The surface that the binder covers on this target is built around one exposed loop, Leu105 to Glu111, with a glycine at its turn (Gly107, Gly108) and two acids (Asp109, Glu111) near its end. Beside it lie a helix offering Leu96 and Arg100, a second loop from Gly117 to Gly119, and strand residues Val47, Leu121 and Glu122. Greasy patches, bare backbone and charge sit close together, so a binder has to answer all three.

The target is an acetyltransferase from Streptomyces, and the binder is an antibody Fv. Its heavy chain is HC and its light chain LC; residues without a chain label belong to the target. Numbering runs sequentially along each chain shown. Every structure here is modelled, and every gain or loss in binding is a computer's forecast, not a laboratory result.

Target sequence: MTTTLRPVEPLQRGEGGALSRRYQVCVNGRPVGLVHLATDPERGPGVAQVRELRIQEADRHRGRGTVAALAAEEIARDWGCGAITVTLPGDATPGLRLARALGYLPGGDPEAAGADGSGPLEKSLR

Starting design, the first baseline: VH: EVQLLESGGGLVQPGGSLRLSCAASGFNYIVYYKMWVRQAPGKGLEWVSGIYVGLGFNVYADSVKGRFTISRDNSKNTLYLQMNSLRAEDTAVYYCAYLAKDKVTKKRRTIWGQGTMVTVSS VL: DIQMTQSPSTLSASVGDRVTITCRASQSVYSFLAWYQQKPGKAPKLLIYKASTLASGVPSRFSGSGSGTEFTLTISSLQPDDFATYYCQQLYRNHTFGQGTKVEIK

Modelled complex:
């Protein structure tokens, strides 16, 4: 059983070295979710940002989110990023537990969080 | 108008404990972060501890890790600082402060209490 | 913890002077920096956040600049109300303050 991230668009390049790309999360070639990885606009091109990571309901609670997150971290390393950030929705308790288990800690301006005050989480990739 | 009121300060011997409270009233903002900041007499501001409101992460200055615990009771709109194993260098005025955003303008406000004095002396 | 170093520790200035205070971080805090003003016996007051954004109700003679490890607070024309102590605070991680800069009347 293999979980992979398959690009669904070319790598997008912006000003100042900004990068962005969307991926399909696939299990044995079947689509089960998506990941949107980009450089962090507040921190710059040396820091990646997970803008979206979603696993469809039928495939949740089977470790797919963990594998997808770890794969996104490897892609960020391949981009040359030294850190990766995520901002979770306010009621994302399972996502928060995953982020903590993967070593994410609070980092960045608390105001950057969503409307409910969820602050950004960050992990060093070095 | 948001008001923060600290209480629980006082005189305590080294090795003792105190619990500080910060009661909040009149809220008209989105609060992202709550913190304790102290100021020793004649000295500068020192960040002590904070809570990321949405995440539930508690963070501590190196100088207080293992001795101080930050917590909150949302039903009472109150922030706490439990201070154990107090030392002479913990003597300070303790402020609570909230980092908030105006719901309409989206501009940041930092709301401070008036402070409560903690004296750690033999 | 990230160390924040302000300079100068004290400066003497006259009304009308241009005043510049600097704050240096031991590692990058990106633009997650705030400046505060504090007068004796009072709680601090927010002046600047996100390095350069002026807080509500703060006079336009105050400005902030910088990113990464180097930041400045500038008062373009010092007024009598501006004699106070100023602090930077980084808001990246474990939100430490600088040691303060006291601005005194010359």
């Amino acid at each position: 059983m293999t979980t992979t991230l398959r690009p669904v668009e070319p790598l997008q390049r912006g000003e100042g070295g900004a990068l962005s790309r969307r991926y399909q999360v696939c299990v044995n070639g079947r689509p089960v979710g998506l990941v949107h990885l980009a450089t962090d606009p507040e921190r710059g091109p040396g820091v990646a940002q997970v803008r979206e990571l979603r696993i469809q309901e039928a495939d949740r609670h089977r470790g797919r989110g963990t594998v997808a997150a770890l794969a996104a971290e490897e892609i960020a390393r391949d981009w040359g990023c030294g850190a990766i950030t995520v901002t979770l929705p306010g009621d994302a308790t399972p996502g928060l537990r995953l982020a903590r288990a993967l070593g994410y800690l609070p980092g960045g301006d608390p105001e950057a969080a969503g409307a409910d005050g969820s602050g950004p989480l960050e992990k060093s990739l070095r | 108008e948001v008001q923060l009121l600290e209480s629980g300060g006082g005189l305590v011997q080294p090795g003792g404990s105190l619990r500080l409270s910060c009661a909040a009233s009149g809220f008209n903002y989105i609060v992202y972060y709550k913190m304790w900041v102290r100021q020793a007499p004649g000295k500068g501001l020192e960040w002590v501890s904070g809570i990321y409101v949405g995440l539930g992460f508690n963070v501590y200055a190196d100088s207080v890790k293992g001795r101080f615990t930050i917590s909150r009771d949302n039903s009472k709109n109150t922030l706490y600082l439990q201070m154990n194993s107090l030392r002479a260098e913990d003597t300070a005025v303790y402020y609570c402060a909230y980092l908030a955003k105006d719901k309409v303008t989206k501009k940041r406000r930092t709301i401070w209490g008036q402070g409560t004095m903690v004296t750690v002396s033999s | 913890d990230i160390q924040m170093t302000q300079s100068p520790s004290t400066l003497s200035a006259s009304v009308g002077d241009r005043v510049t205070i600097t704050c240096r971080a031991s590692q990058s805090v990106y633009s997650f920096l705030a400046w505060y003003q504090q007068k004796p016996g009072k709680a601090p007051k927010l002046l600047i956040y996100k390095a350069s954004t002026l807080a509500s109700g703060v006079p336009s003679r105050f400005s902030g600049s910088g990113s990464g490890t180097e930041f400045t607070l500038t008062i373009s024309s010092l007024q009598p109300d501006d004699f106070a102590t100023y602090y930077c605070q980084q808001l990246y991680r474990n939100h430490t303050f600088g040691q303060g800069t006291k601005v005194e009347i010359k």

Problem: Trial 1 makes HC Tyr33Arg in CDR-H1 together with LC Tyr49Val in the light-chain framework. What happens when a ring gives way to a charge at one position and to a small aliphatic group at the other?

Solution: The pair comes out behind in the prediction, and the baseline stays. HC Tyr33 rests against Pro110, and HC Arg33 still does. LC position 49 has no steady contact either way. HC Tyr52 loses its packing on Pro110, while LC Lys50 gains a salt bridge with Asp109. One plausible reason is that a proline surface suits an aromatic ring better than a charged chain, but the two mutations are not separated.

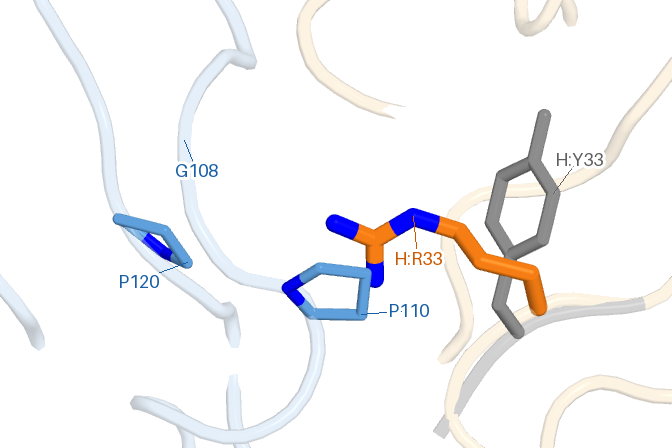
HC Tyr33Arg, with target residues Gly108, Pro110 and Pro120; the old side chain is gray, the new one orange and the target's residues blue. Dashes in these pictures mark polar contacts in a single prediction; a bond that most other predictions lack is treated as absent in the text.

Problem: Trial 2 makes HC Leu55Tyr in CDR-H2 and HC Arg108Lys in CDR-H3. Does a larger, polar ring at 55 matter, and can one positive side chain stand in for another at 108?

Solution: The prediction barely moves, so the baseline is kept. HC Leu55 packs on Ser118, Gly119 and Leu121, and its backbone hydrogen-bonds to Arg100. HC Tyr55 keeps all of that, reaches Ala113 and Gly117 as well, and its side chain bonds to the backbone of Gly119 and Pro120. HC Lys108 retains the salt bridges with Asp109 and Glu111, as its matching charge would suggest. Elsewhere HC Phe57 loses Leu121, which may offset some of the new contacts.

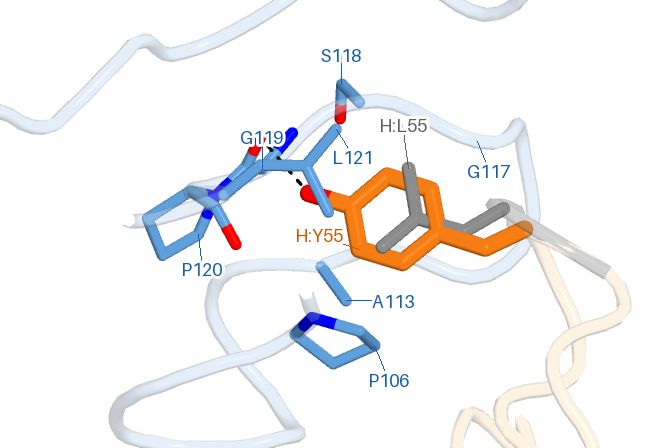
HC Leu55Tyr, with target residues Pro106, Ala113, Gly117, Ser118, Gly119, Pro120 and Leu121.

Problem: Trial 3 makes a single mutation, HC Leu55Phe in CDR-H2. What does a ring without a hydroxyl do here?

Solution: It lands level with the baseline, which is unchanged. HC Phe55 still covers Ser118, Gly119 and Leu121 and adds Leu88 and Gly117, but the backbone bond to Arg100 disappears. Across the interface, LC Arg93 loses its salt bridge with Glu122. The extra greasy contact and the lost polar ones may roughly cancel.

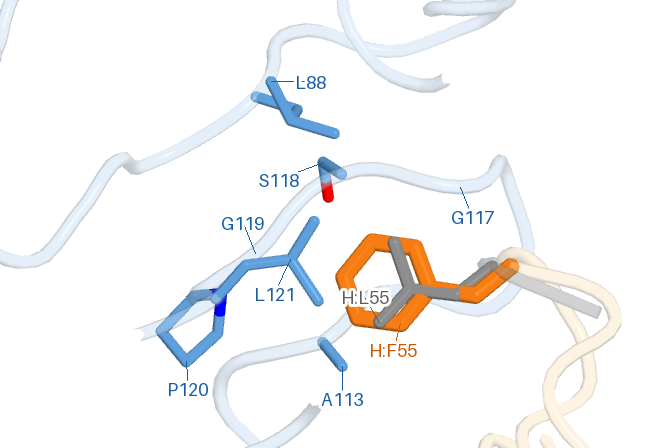
HC Leu55Phe, with target residues Leu88, Gly117, Ser118, Gly119 and Leu121 among those drawn.

Problem: Trial 4 makes HC Val104Glu in CDR-H3 and LC Thr53Ser in CDR-L2. Does a new negative charge in one loop, with a slightly smaller polar group in another, change the expected binding?

Solution: No real difference appears, and the baseline stands. Neither position has a steady contact with the target before or after, so neither new side chain has much to gain or spoil. The only shift is that LC Lys50 now packs on Asp109.

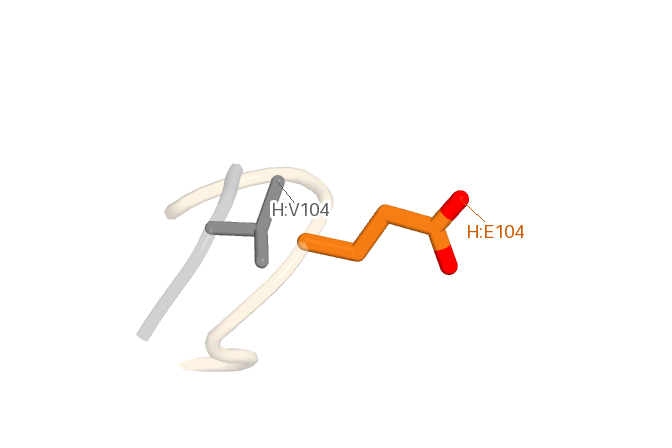
HC Val104Glu, with the old binder laid onto the new pose; no target residue is close enough to be drawn.

Problem: Trial 5 makes LC Phe32Lys in CDR-L1 and LC Tyr92Gln in CDR-L3. Can two aromatic residues be exchanged for a charged and a polar one?

Solution: This is expected to hurt badly, and the baseline stays. LC Phe32 lies across Glu42, Arg43, Gly108 and Asp109; LC Lys32 keeps only the last two and brings its positive charge near Arg43. LC Gln92 keeps the backbone pairing with Gly108 and a hydrogen bond to Glu122, but loses the tyrosine's packing on Gly107, Gly108 and Glu122. Like charges facing each other at Arg43 may contribute, though the blame cannot be divided between the two mutations.

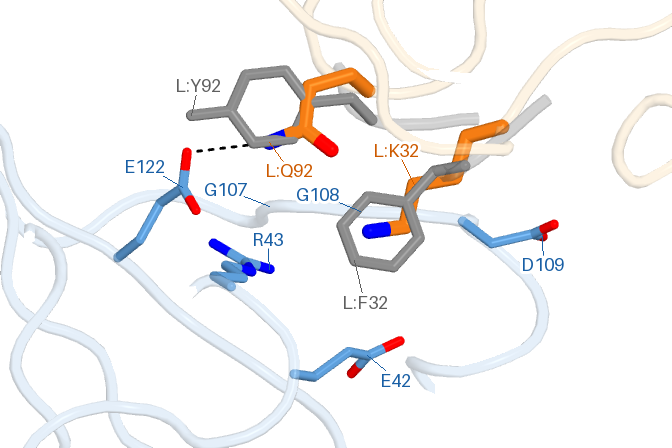
LC Phe32Lys/Tyr92Gln, with target residues Glu42, Arg43, Gly107, Gly108, Asp109 and Glu122.

Problem: Trial 6 makes HC Gly54Ala in CDR-H2, adding a single methyl group. Is there room for it, and does it earn anything?

Solution: The forecast is essentially flat, and the glycine remains in the baseline. HC Gly54 only grazes Gly117 and Ser118, and HC Ala54 only grazes Ala113. Next door, HC Leu55 picks up Pro120. So small a group probably adds too little surface to count.

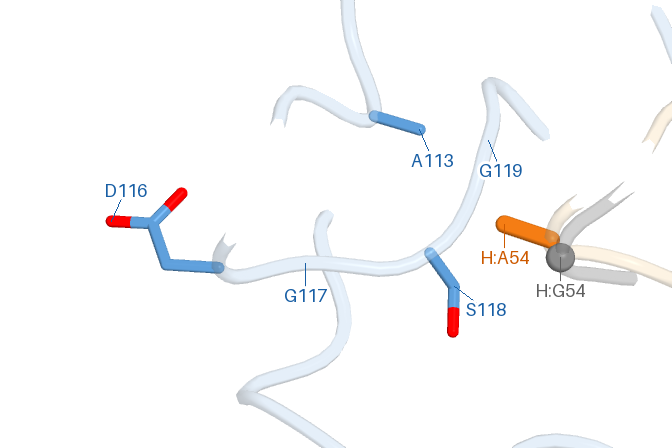
HC Gly54Ala, with target residues Ala113, Asp116, Gly117, Ser118 and Gly119.

Problem: Trial 7 makes HC Phe57Tyr in CDR-H2 and LC Tyr49Phe in the framework, so one ring gains a hydroxyl and another loses one. Where does the balance fall?

Solution: It falls about even, and the baseline is retained. HC Phe57 sits among Leu96, Arg100, Leu105, Pro106 and Leu121. HC Tyr57 hydrogen-bonds to Arg100 and to the backbone of Tyr104, but gives up its packing on Leu96 and Leu105. LC Phe49 merely brushes Glu111. New polar contacts may be paying for lost greasy ones at 57.

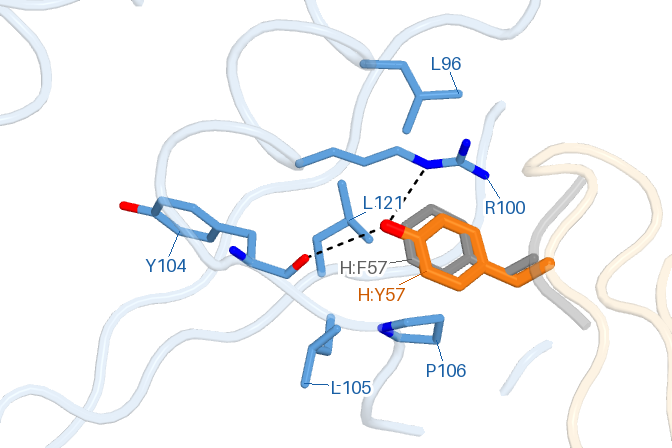
HC Phe57Tyr, with target residues Leu96, Arg100, Tyr104, Leu105, Pro106 and Leu121.

Problem: Trial 8 makes HC Tyr32Pro in CDR-H1 and LC Phe32Asp in CDR-L1. How does the design respond when both chains lose an aromatic ring at position 32?

Solution: The prediction stays about where it was, and so does the baseline. HC Tyr32 packs on Pro110 and Glu111; HC Pro32 keeps Pro110 and finds Ala113. LC Asp32 loses Glu42 and Arg43 and sits near Asp109, a like charge. LC Arg93 also loses its salt bridge with Glu122, yet HC Lys101 gains hydrogen bonds to the backbone of Glu111 and Ala113. Those bonds may compensate, but the contacts do not settle it.

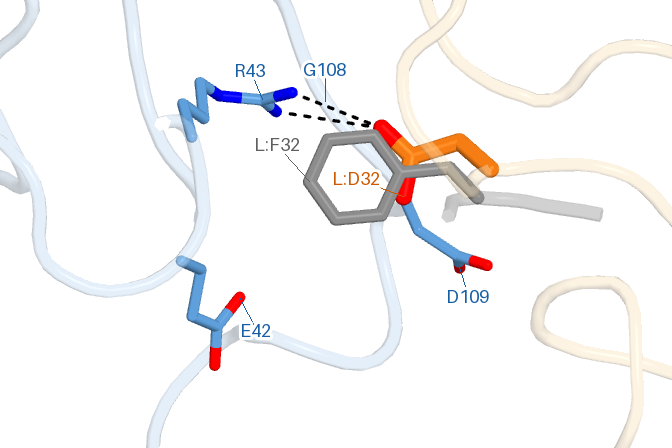
LC Phe32Asp, with target residues Glu42, Arg43, Gly108 and Asp109.

Problem: Trial 9 makes HC Phe57Trp in CDR-H2, alone. What does a still larger aromatic ring system do among the same neighbors?

Solution: It comes out ahead in the prediction, and HC Trp57 is carried forward into a new baseline. The tryptophan keeps all five of the phenylalanine's partners: Leu96, Arg100, Leu105, Pro106 and Leu121. LC Arg93 also gains a hydrogen bond to the backbone of Pro106. The likely reason is size, since a broader aromatic surface can bury more of this mostly greasy pocket.

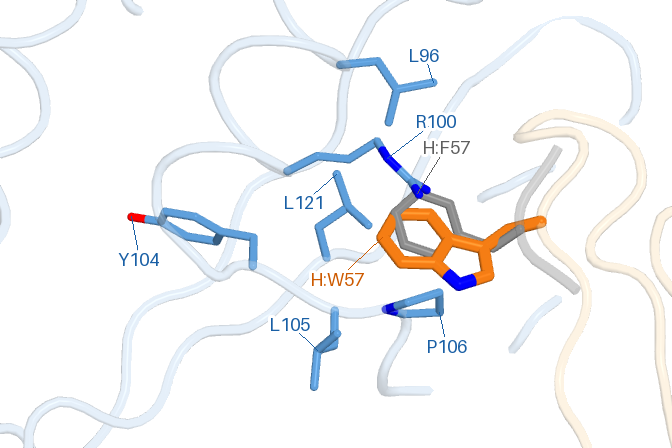
HC Phe57Trp, with target residues Leu96, Arg100, Tyr104, Leu105, Pro106 and Leu121.

Problem: Trial 10 makes LC Leu91Tyr and LC Arg93Val, both in CDR-L3, on the baseline with HC Trp57. Can this loop take a bulkier residue and lose a positive charge at once?

Solution: The double mutation falls far behind in the prediction, and the baseline holds. Beforehand, LC Leu91 lightly touches Gly108, Asp109 and Pro110, while LC Arg93 hydrogen-bonds to the backbone of Pro106. Afterwards the model cannot place the binder reliably, so no new contacts can be read. Valine cannot replace arginine's polar bond, which may matter, but the trial does not separate the two changes.

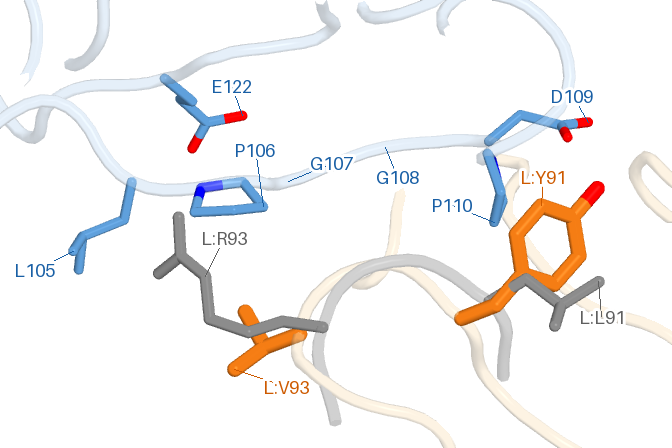
LC Leu91Tyr/Arg93Val laid onto the earlier design's pose, with target residues Pro106, Gly107, Gly108, Asp109, Pro110 and Glu122 among those drawn.

Problem: Trial 11 makes HC Tyr33Ile in CDR-H1. Is a greasy side chain without a ring enough at this position?

Solution: It is expected to hurt, and by a large margin; HC Tyr33 stays in the baseline. The listed contacts do not show why: HC Ile33 still packs on Pro110, and LC Lys50 even gains a salt bridge with Asp109. The lost aromatic ring is a reasonable suspect, no more.

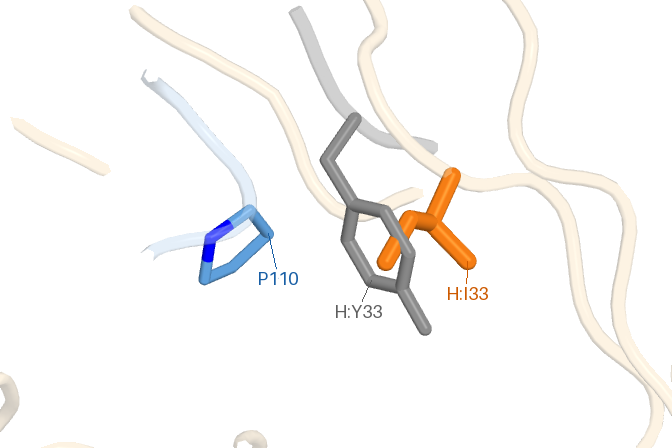
HC Tyr33Ile, with target residue Pro110.

Problem: Trial 12 makes HC Lys101Phe in CDR-H3 and LC Tyr92Arg in CDR-L3. One loop trades charge for a ring, the other a ring for charge. What is the net effect?

Solution: The pair comes out ahead, and both mutations join HC Trp57 in the baseline. HC Lys101 forms a salt bridge with Glu111; HC Phe101 leaves it and packs on Ala112 and Ala115. LC Arg92 gives up the tyrosine's packing but keeps the backbone pairing with Gly108 and forms a salt bridge with Glu122, which LC Tyr30 now also contacts. HC Tyr33 and HC Tyr52 both lose Pro110. Each new side chain seems matched to its neighbors, greasy to greasy and positive to negative, but their shares of the gain are unknown.

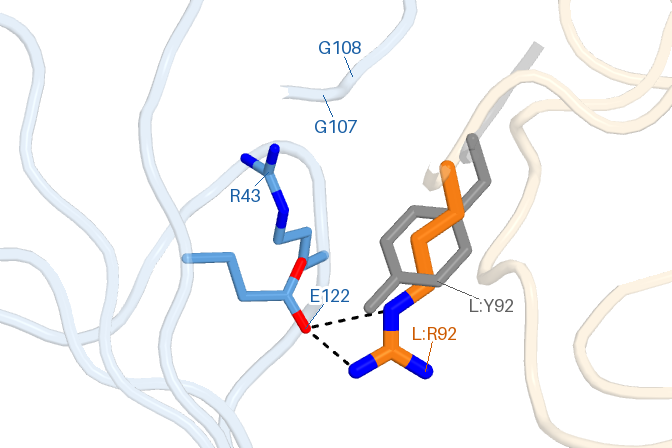
LC Tyr92Arg, with target residues Arg43, Gly107, Gly108 and Glu122.

Problem: Trial 13 makes HC Leu55Phe in CDR-H2 again, now on the updated baseline. Does the new setting change the answer?

Solution: It does not: the forecast is a near tie, and HC Leu55 remains. There the leucine packs only on Gly119, while HC Phe55 shifts to Leu96, Ser118 and Leu121. More greasy contact is not rewarded, and the contacts do not say why.

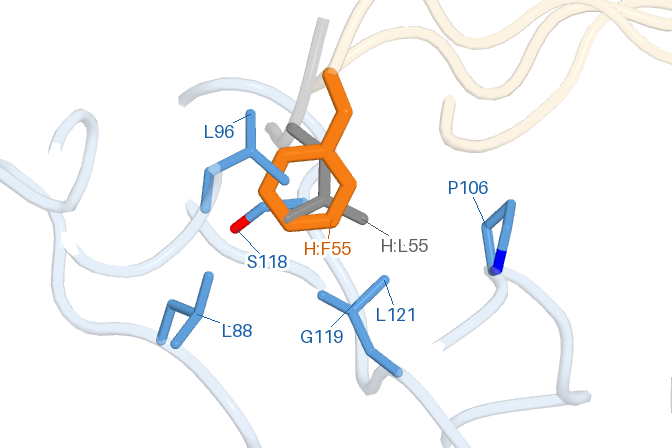
HC Leu55Phe on the updated baseline, with target residues Leu96, Ser118, Gly119 and Leu121 among those drawn.

Problem: Trial 14 makes LC Arg92Ser in CDR-L3. How much rests on the long, charged side chain?

Solution: The serine comes out behind, so LC Arg92 stays. The backbone pairing with Gly108 survives, but the salt bridge with Glu122 is gone, and LC Tyr30 no longer packs on Glu122. HC Tyr33 and HC Tyr52 regain Pro110 without rescuing the prediction. Serine is short and uncharged, so the lost charge pairing is the likely reason.

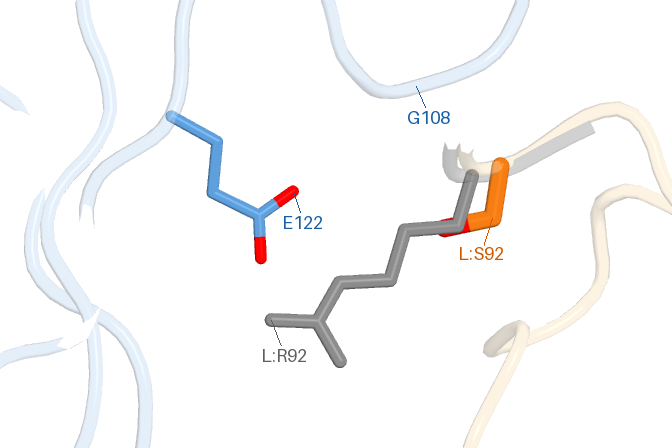
LC Arg92Ser, with target residues Gly108 and Glu122.

The best design overall is therefore the baseline from trial 12, carrying HC Phe57Trp/Lys101Phe and LC Tyr92Arg. It is predicted to be far better than the start.

Final design: VH: EVQLLESGGGLVQPGGSLRLSCAASGFNYIVYYKMWVRQAPGKGLEWVSGIYVGLGWNVYADSVKGRFTISRDNSKNTLYLQMNSLRAEDTAVYYCAYLAFDKVTKKRRTIWGQGTMVTVSS VL: DIQMTQSPSTLSASVGDRVTITCRASQSVYSFLAWYQQKPGKAPKLLIYKASTLASGVPSRFSGSGSGTEFTLTISSLQPDDFATYYCQQLRRNHTFGQGTKVEIK

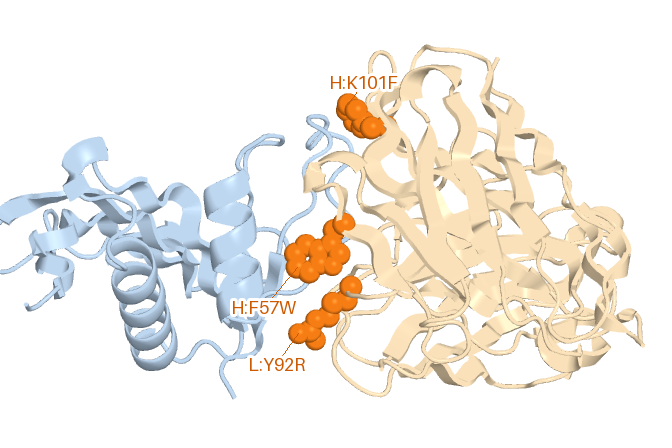
The whole final complex, with the target pale blue, the binder pale orange and the side chains that differ from the start as orange spheres.

What does this target want from a binder? The predictions favor a large aromatic at HC 57, set among Leu96, Arg100, Pro106 and Leu121; tryptophan is the clearest single gain, while tyrosine, tested alongside another mutation, only breaks even. They favor keeping tyrosine at HC 33, where isoleucine fails alone and arginine fails in company. At LC 92 they favor arginine facing Glu122: serine is worse there, and glutamine belongs to a pair that does badly. Phenylalanine at HC 101, against Ala112 and Ala115, is promising but was never tested apart from LC Arg92.

Other positions are more forgiving or less certain. HC 55 accepts leucine, phenylalanine or tyrosine with little change. HC 108 appears to need a positive charge for the acids at Asp109 and Glu111, and lysine seems to serve as well as arginine. At LC 32, lysine near Arg43 is a risk, though aspartate passes in a different pair. Changing LC 91 and LC 93 together is best avoided. Mutations that touch nothing, as at HC 104 and LC 53, are expected to bring little.